Mutating a minibinder against RimM

The target is the ribosome maturation factor RimM from Clostridia.

Target sequence: MREYITIGKVLCPWGVKGQVKVEPLTDDITRYQKLKSIFVEEDSALKAYDVESVIFLKKRFVVLKLQGIDTVDSAESFRDRYIMVHRKDAVKLPEGHYFICDIIGMEVYNEEDGTLLGRIKDVMKTGANDVYVVELESGRELLIPAIREVVKSIDIENKKMAVKLMEGML

Starting binder sequence: MSLREKMKKVFLGIVELRPDKEGEYMEAMRIGNKFLEADSKEEKEKYLKQLEEMLVQAEKEYNEFLSSILNQ

The predicted pose of the binder on its target:
Amino acid sequence: MREYITIGKVLCPWGVKGQVKVEPLTDDITRYQKLKSIFVEEDSALKAYDVESVIFLKKRFVVLKLQGIDTVDSAESFRDRYIMVHRKDAVKLPEGHYFICDIIGMEVYNEEDGTLLGRIKDVMKTGANDVYVVELESGRELLIPAIREVVKSIDIENKKMAVKLMEGML
Amino acid sequence: MSLREKMKKVFLGIVELRPDKEGEYMEAMRIGNKFLEADSKEEKEKYLKQLEEMLVQAEKEYNEFLSSILNQ
């Protein structure tokens, strides 16, 4: 398991006081409300930053003010960087909910016959049920709905997902 | 923008407008998968057009819903 969980990606500076606009990479963006500190990878090391304030934009984005980051120029250095927290400090997810970083790369098996279908290439966030993008062994892509009728089991430790294919999904 | 990227954008537009409508989510998924399976640009464009029509309809229904709330 990864020791650190990626929870967002910095898109750009926001405002004039060094705030940054963040695209959340977690299921529940409200976790950002109680965030006290984050980590950013800098030159192959993680550097901690204290969070001074959090603003939510249109239910899609989060604006963070980080302690010591006070100008547009300093905020610009964060562009395209990932924001992380220690796994022990990550929000405890309800049963049946998963971090995107734990889902990406999972092997996907047909639940009925155990055959390997492919691997999770991407997760499309929708605001309700997510969509898993599976890269099949042929190199083609398959979209599957992240719903209980389709996703029958997820084994994070072994990186395996079992799915029940429904008519019209292929 | 590639056809694949355009398809994903249109698909997300449909789903994000009405996350409560499972029927539209599943139908858009079915058409999106037909797009991904199609071998020719012409077939891909056919399925993309179907998704674009779904998006227009979803937008129309959403705007009608908003109008009904604002007029009450």

All structures and effects here are computed, not measured, and come from comparing modelled interfaces.

The first mutant is Leu36Met + Glu37Tyr, in the binder's second helix, where Leu36 rests on target Glu141 and Leu143, and Glu37 on target Arg140. It is predicted to bind worse, so the starting design remains the incumbent. The mutant cannot be placed reliably on the target, leaving no contacts to explain the loss.

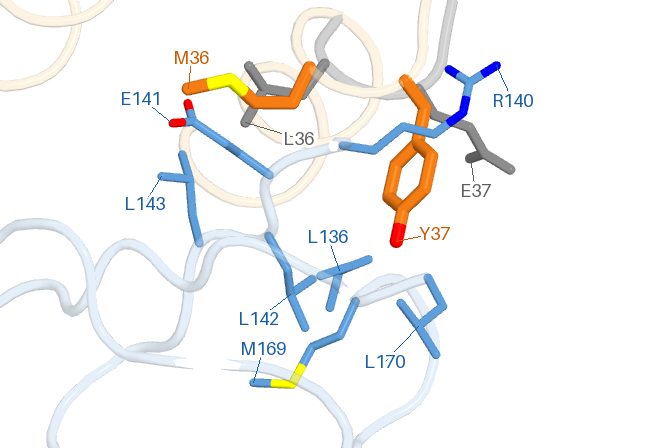
Leu36Met + Glu37Tyr near target Arg140, Glu141 and Leu143, with old side chains gray, new ones orange and target residues blue. Throughout, dashed lines are the polar contacts of just the one model drawn; the text goes by what most predictions agree on, which may be fewer bonds.

Met26Phe + Glu37Ala changes the same helix, where Met26 touches target Pro145 and Glu37 touches target Arg140. Computed binding goes up, and both mutations are kept. Phe26 reaches target Ile147 as well as Pro145, while target Arg140 takes a hydrogen bond from the Ala37 backbone and a salt bridge from binder Asp39. Either the wider hydrophobic contact or the new polar pairings could be responsible.

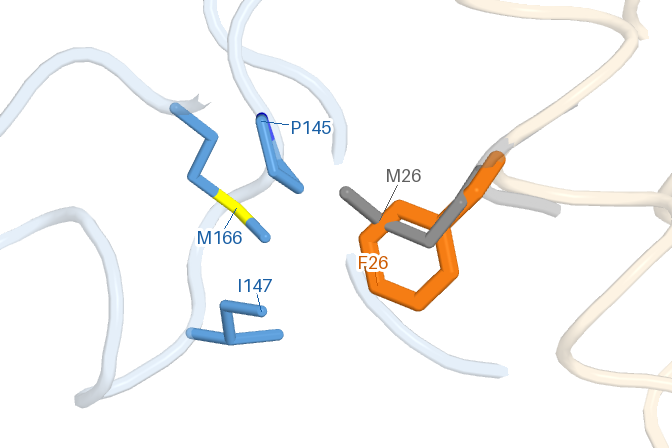
Met26Phe beside target Pro145, Ile147 and Met166.

Met29Phe replaces a second-helix residue lying against target Val131, Leu143, Ile144 and Pro145. The mutant is predicted to bind more tightly and becomes the incumbent. Phe29 has the same partners, so its rigid ring probably fills this hydrophobic patch better. Binder Phe11 also gains target Leu143 and binder Phe26 gains target Met166, although binder Val15 and Tyr25 lose contacts.

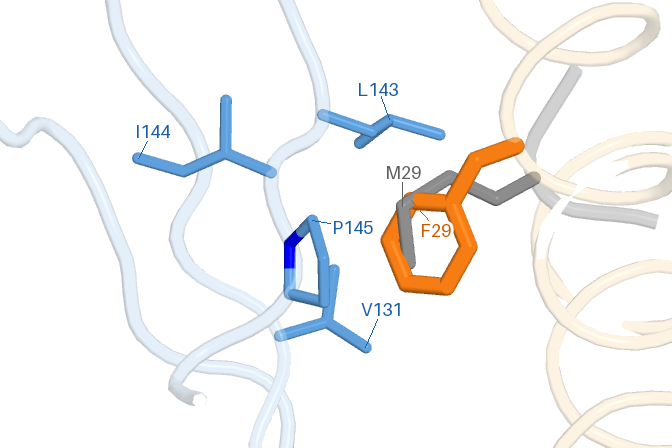
Met29Phe among target Val131, Leu143, Ile144 and Pro145.

One turn along, Asn33Glu alters a residue that contacts target Leu142 and Leu143 and hydrogen bonds to the latter's backbone. Computed binding goes down sharply. Glu33 retains these contacts, but binder Lys8 and Leu36 lose target Glu141. A likely cause is the cost of burying a negative charge against leucines and backbone.

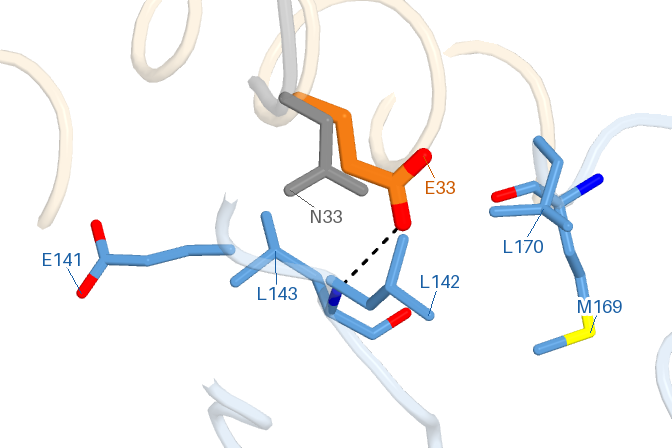
Asn33Glu near target Leu142 and Leu143, with the old binder overlaid on the new pose.

In Glu16Val + Phe26Met, the first-helix Glu16 starts on target Thr126, and Phe26 on target Ile147 and Met166. The pair is predicted to be neutral and is not adopted. Val16 keeps its partner, while Met26 only grazes Met166. Unless the two effects cancel, position 26 does not require a ring.

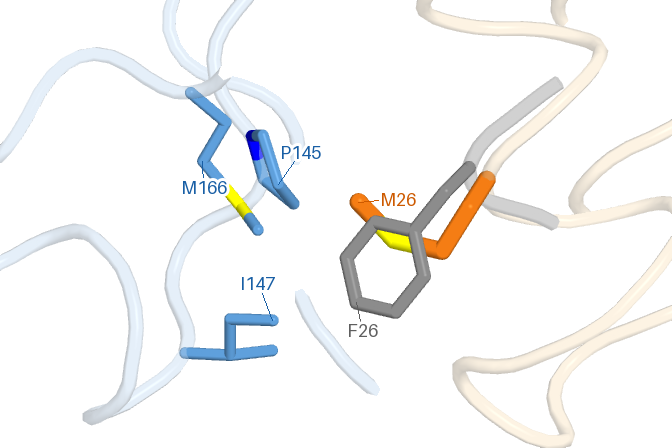
Phe26Met beside target Pro145, Ile147 and Met166.

Gly32Ala adds a methyl group at a second-helix position with no lasting target contact. Computed binding is essentially unchanged, and the incumbent stays. Ala32 brushes target Leu143, and binder Arg30 gains a hydrogen bond to the backbone of target Glu167, apparently to little net effect.

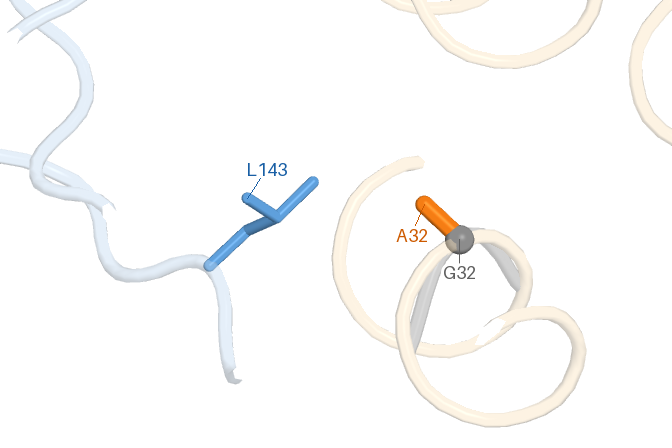
Gly32Ala next to target Leu143.

Phe11Asp + Asn33Ser involves both helices. Phe11, in the first, covers target Met124, Val131 and Leu143, while Asn33 bonds to the Leu143 backbone. The mutant is predicted to bind far worse. Its placement is too uncertain to yield contacts. A carboxylate should suit that hydrophobic surface poorly, and serine may be too short for the backbone bond.

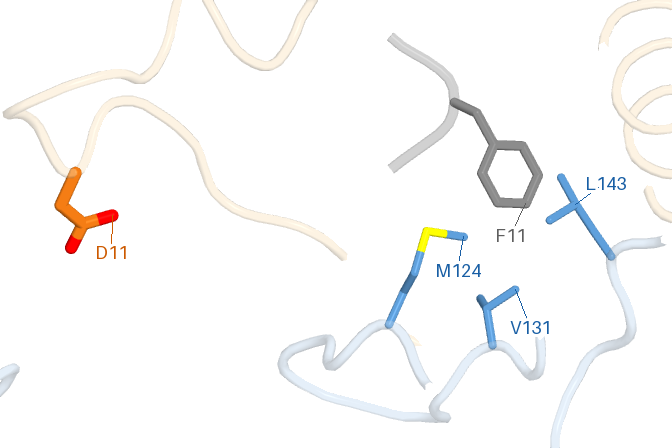
Phe11Asp near target Met124, Val131 and Leu143, with the mutant overlaid on the incumbent's pose.

Leu12Tyr + Leu36Tyr exchanges two leucines, the first touching target Met124 and the second target Glu141 and Leu143. The combination is predicted to be strongly deleterious. Yet Tyr12 adds target Thr126 and a hydrogen bond to the backbone of target Lys125, while Tyr36 adds target Arg140 and a hydrogen bond to Glu141. These contacts do not explain the loss: more contacts need not mean better predicted binding.

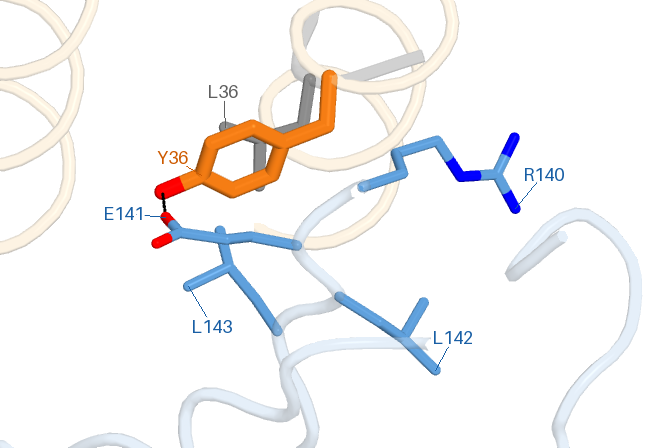
Leu36Tyr against target Arg140, Glu141 and Leu143.

Phe26Gly + Leu36Ala trims the ring on target Ile147 and Met166 and the leucine on target Glu141 and Leu143. Computed binding falls steeply. Gly26 has no stable partner, Ala36 just reaches target Arg140 and Glu141, and binder Asn33 loses target Leu142. Lost hydrophobic packing is the likely reason, and glycine may also loosen the helix.

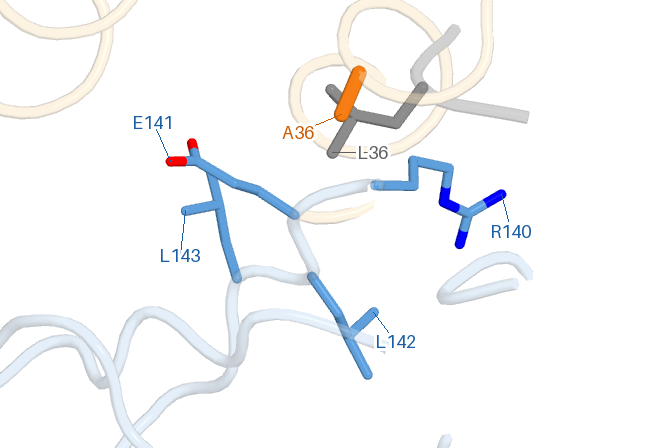
Leu36Ala against target Arg140, Glu141 and Leu143.

Phe11Val + Leu36Glu changes two residues that share target Leu143, with Phe11 also covering target Met124 and Val131. This mutant is predicted to bind more weakly. Val11 keeps only Leu143. Glu36 leaves it and hydrogen bonds to the backbone of target Glu141, bringing like charges together. Reduced packing and repulsion may both contribute.

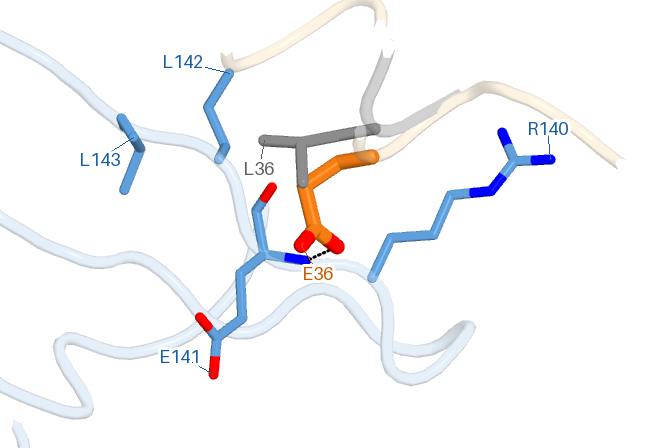
Leu36Glu against target Arg140, Glu141 and Leu143.

Met7Arg + Phe11Leu lies in the first helix, where Met7 skims target Leu143 and Phe11 spans target Met124, Val131 and Leu143. Much weaker binding is predicted. Both new side chains make only glancing contact, and binder Lys8 loses its salt bridge to target Glu141. Leucine seems to lack the ring's reach, and arginine puts charge beside a nonpolar patch.

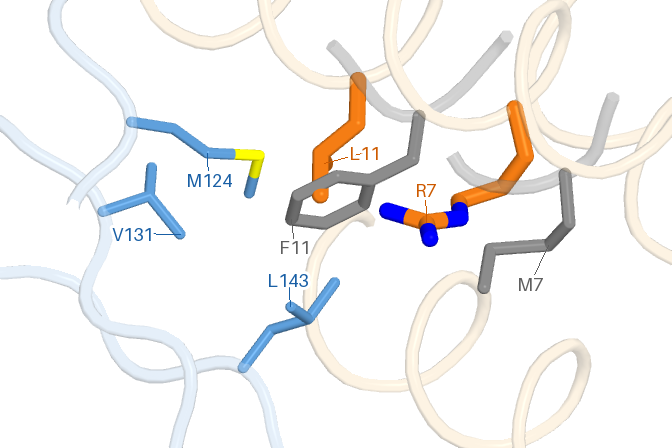
Met7Arg + Phe11Leu near target Met124, Val131 and Leu143.

Lys21Leu alters a residue in the loop between the helices that leans on target Ile147. The change is predicted to be neutral, so lysine stays. Leu21 makes the same contact, suggesting that the hydrocarbon part of lysine already does the job.

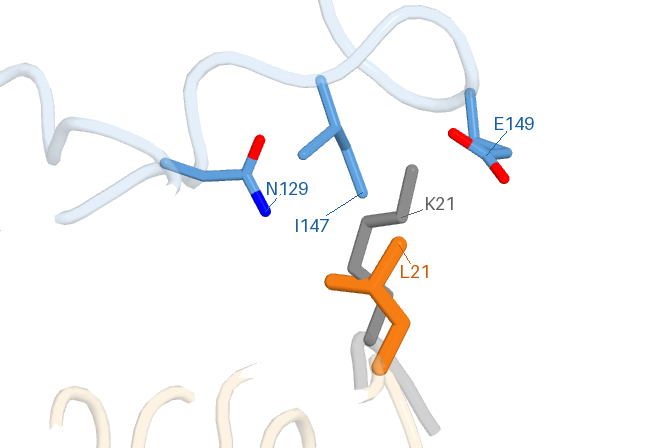
Lys21Leu near target Asn129, Ile147 and Glu149.

Phe26Asp swaps the ring on target Ile147 and Met166 for a short acid. Computed binding goes down. Asp26 holds no consistent target contact, and since it is the only mutation, we can infer that this site prefers a hydrophobic side chain with some reach.

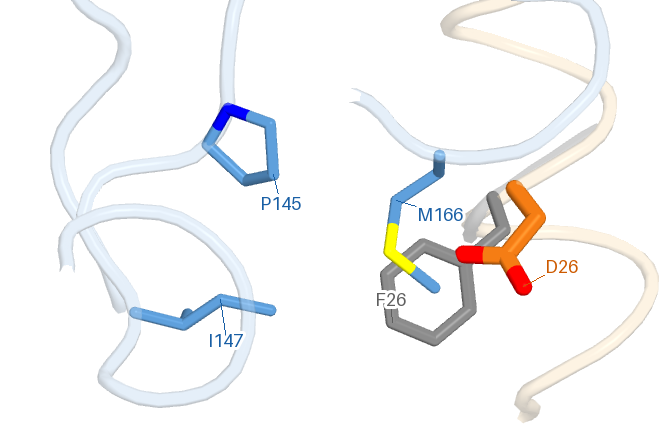
Phe26Asp beside target Pro145, Ile147 and Met166.

Phe11Tyr + Tyr25Leu changes two aromatics, Phe11 on target Met124, Val131 and Leu143, and the second-helix Tyr25 on target Pro145. The mutant is predicted to bind much worse. No dependable binding geometry emerges. Burying the added hydroxyl or losing the ring at position 25 could each be costly.

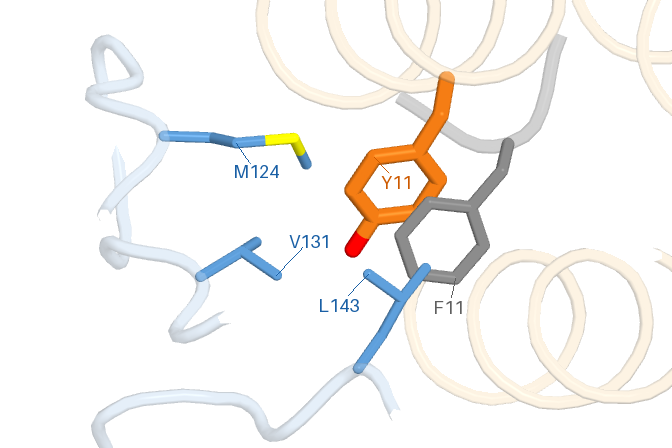
Phe11Tyr near target Met124, Val131 and Leu143.

In Ile14Ala + Pro19Ala, the first-helix Ile14 has no persistent target contact, and the loop residue Pro19 sits on target Ala128. The pair is predicted to be beneficial and gives a new incumbent. Ala14 still has no partner, and Ala19 lightly touches target Ala128 and Asn129. Elsewhere, binder Glu16 shifts from target Thr126 to Gly127, binder Tyr25 hydrogen bonds to Asn129, and binder Phe26 reaches target Val150. The smaller residues may let the helices settle more favorably, though neither can be credited alone.

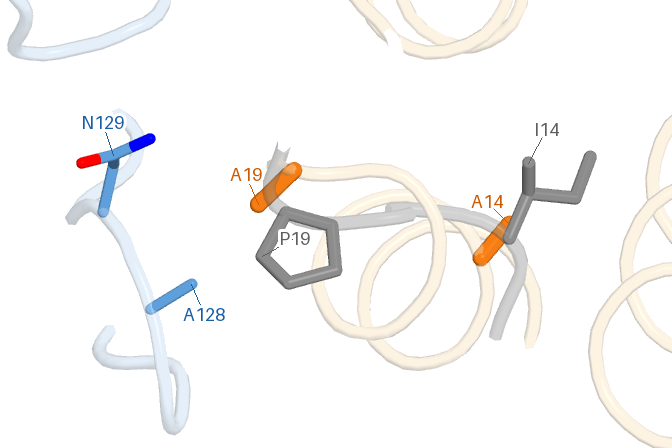
Ile14Ala + Pro19Ala with target Ala128 and Asn129.

Phe11Leu + Ala37Leu starts with Phe11 now on target Val131 and Leu143, and the Ala37 backbone bonded to target Arg140. Weaker binding is predicted. Leu37 preserves that bond, but Leu11 hardly reaches Leu143, and binder Arg30 loses the incumbent's contacts with target Met169 and Leu170. The missing ring is again a plausible cause.

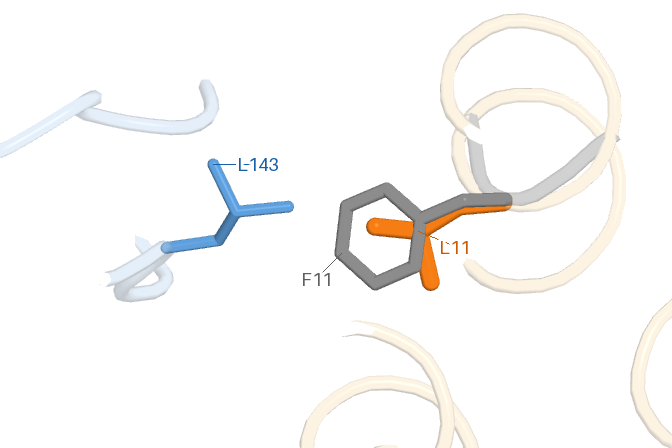
Phe11Leu beside target Leu143, with the old binder overlaid on the new pose.

Arg4Trp + Asn33Asp replaces a first-helix arginine salt bridged to target Glu141 and an asparagine now bonded to the backbones of target Leu143 and Met169. Computed binding drops a long way. Trp4 finds no regular partner, Asp33 keeps the Leu143 bond but not the Met169 one, and binder Lys8 also loses Glu141. Aspartate lacks the amide's hydrogen bond donor and, like glutamate earlier, probably buries a charge, though the lost salt bridges may matter too.

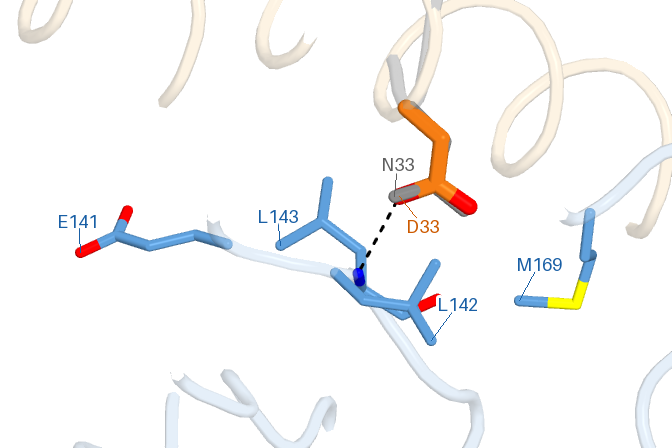
Asn33Asp near target Leu142, Leu143 and Met169.

Ala19Leu enlarges the loop residue that brushes target Ala128 and Asn129. It is predicted to be deleterious, so alanine stays. Leu19 presses on Ala128, as proline did, and the contacts recently gained by binder Glu16, Tyr25 and Phe26 revert. This suggests that a small residue here lets other positions engage.

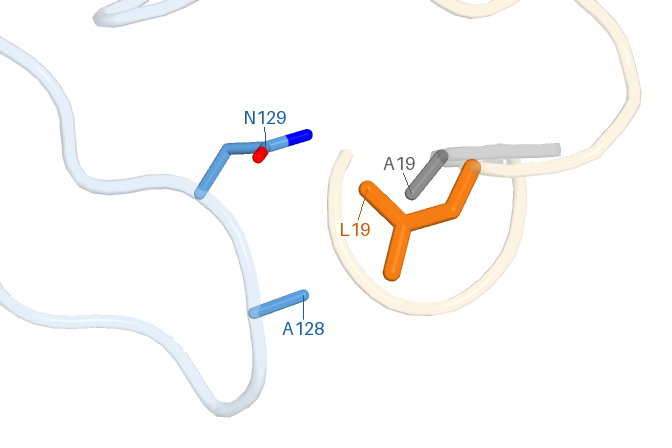
Ala19Leu beside target Ala128 and Asn129.

The best design overall carries Ile14Ala + Pro19Ala + Met26Phe + Met29Phe + Glu37Ala. It is predicted to bind far better than the start, with a confidently modelled interface.

Final binder sequence: MSLREKMKKVFLGAVELRADKEGEYFEAFRIGNKFLAADSKEEKEKYLKQLEEMLVQAEKEYNEFLSSILNQ

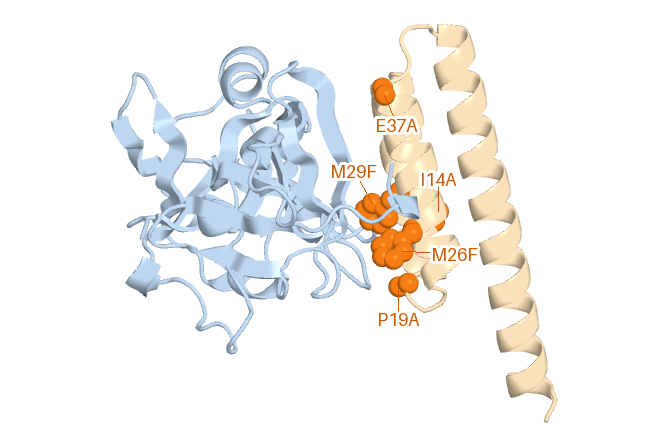
The final complex, with the target pale blue, the binder pale orange and side chains that differ from the start as orange spheres.

The predictions favor a binder that covers the hydrophobic patch around target Val131, Leu143 and Pro145 with phenylalanines at binder positions 29 and 11. A single mutation supports Phe29, whereas every replacement of Phe11 lowers computed binding but comes with a second change. Position 26 wants a sizeable hydrophobe facing target Ile147 and Met166, and position 33 a neutral asparagine that bonds to the target backbone.

Around this core, the predictions favor a small residue at binder position 19 and, on the evidence of double mutants, leucine at 36 and alanine at 37. The best model also pairs binder Arg4 and Lys8 with target Glu141, and binder Asp39 with target Arg140. The changes to avoid are acids at binder positions 26 and 33, probably also at 11 and 36, bulk at 19, and stripping back the large side chains that carry the interface.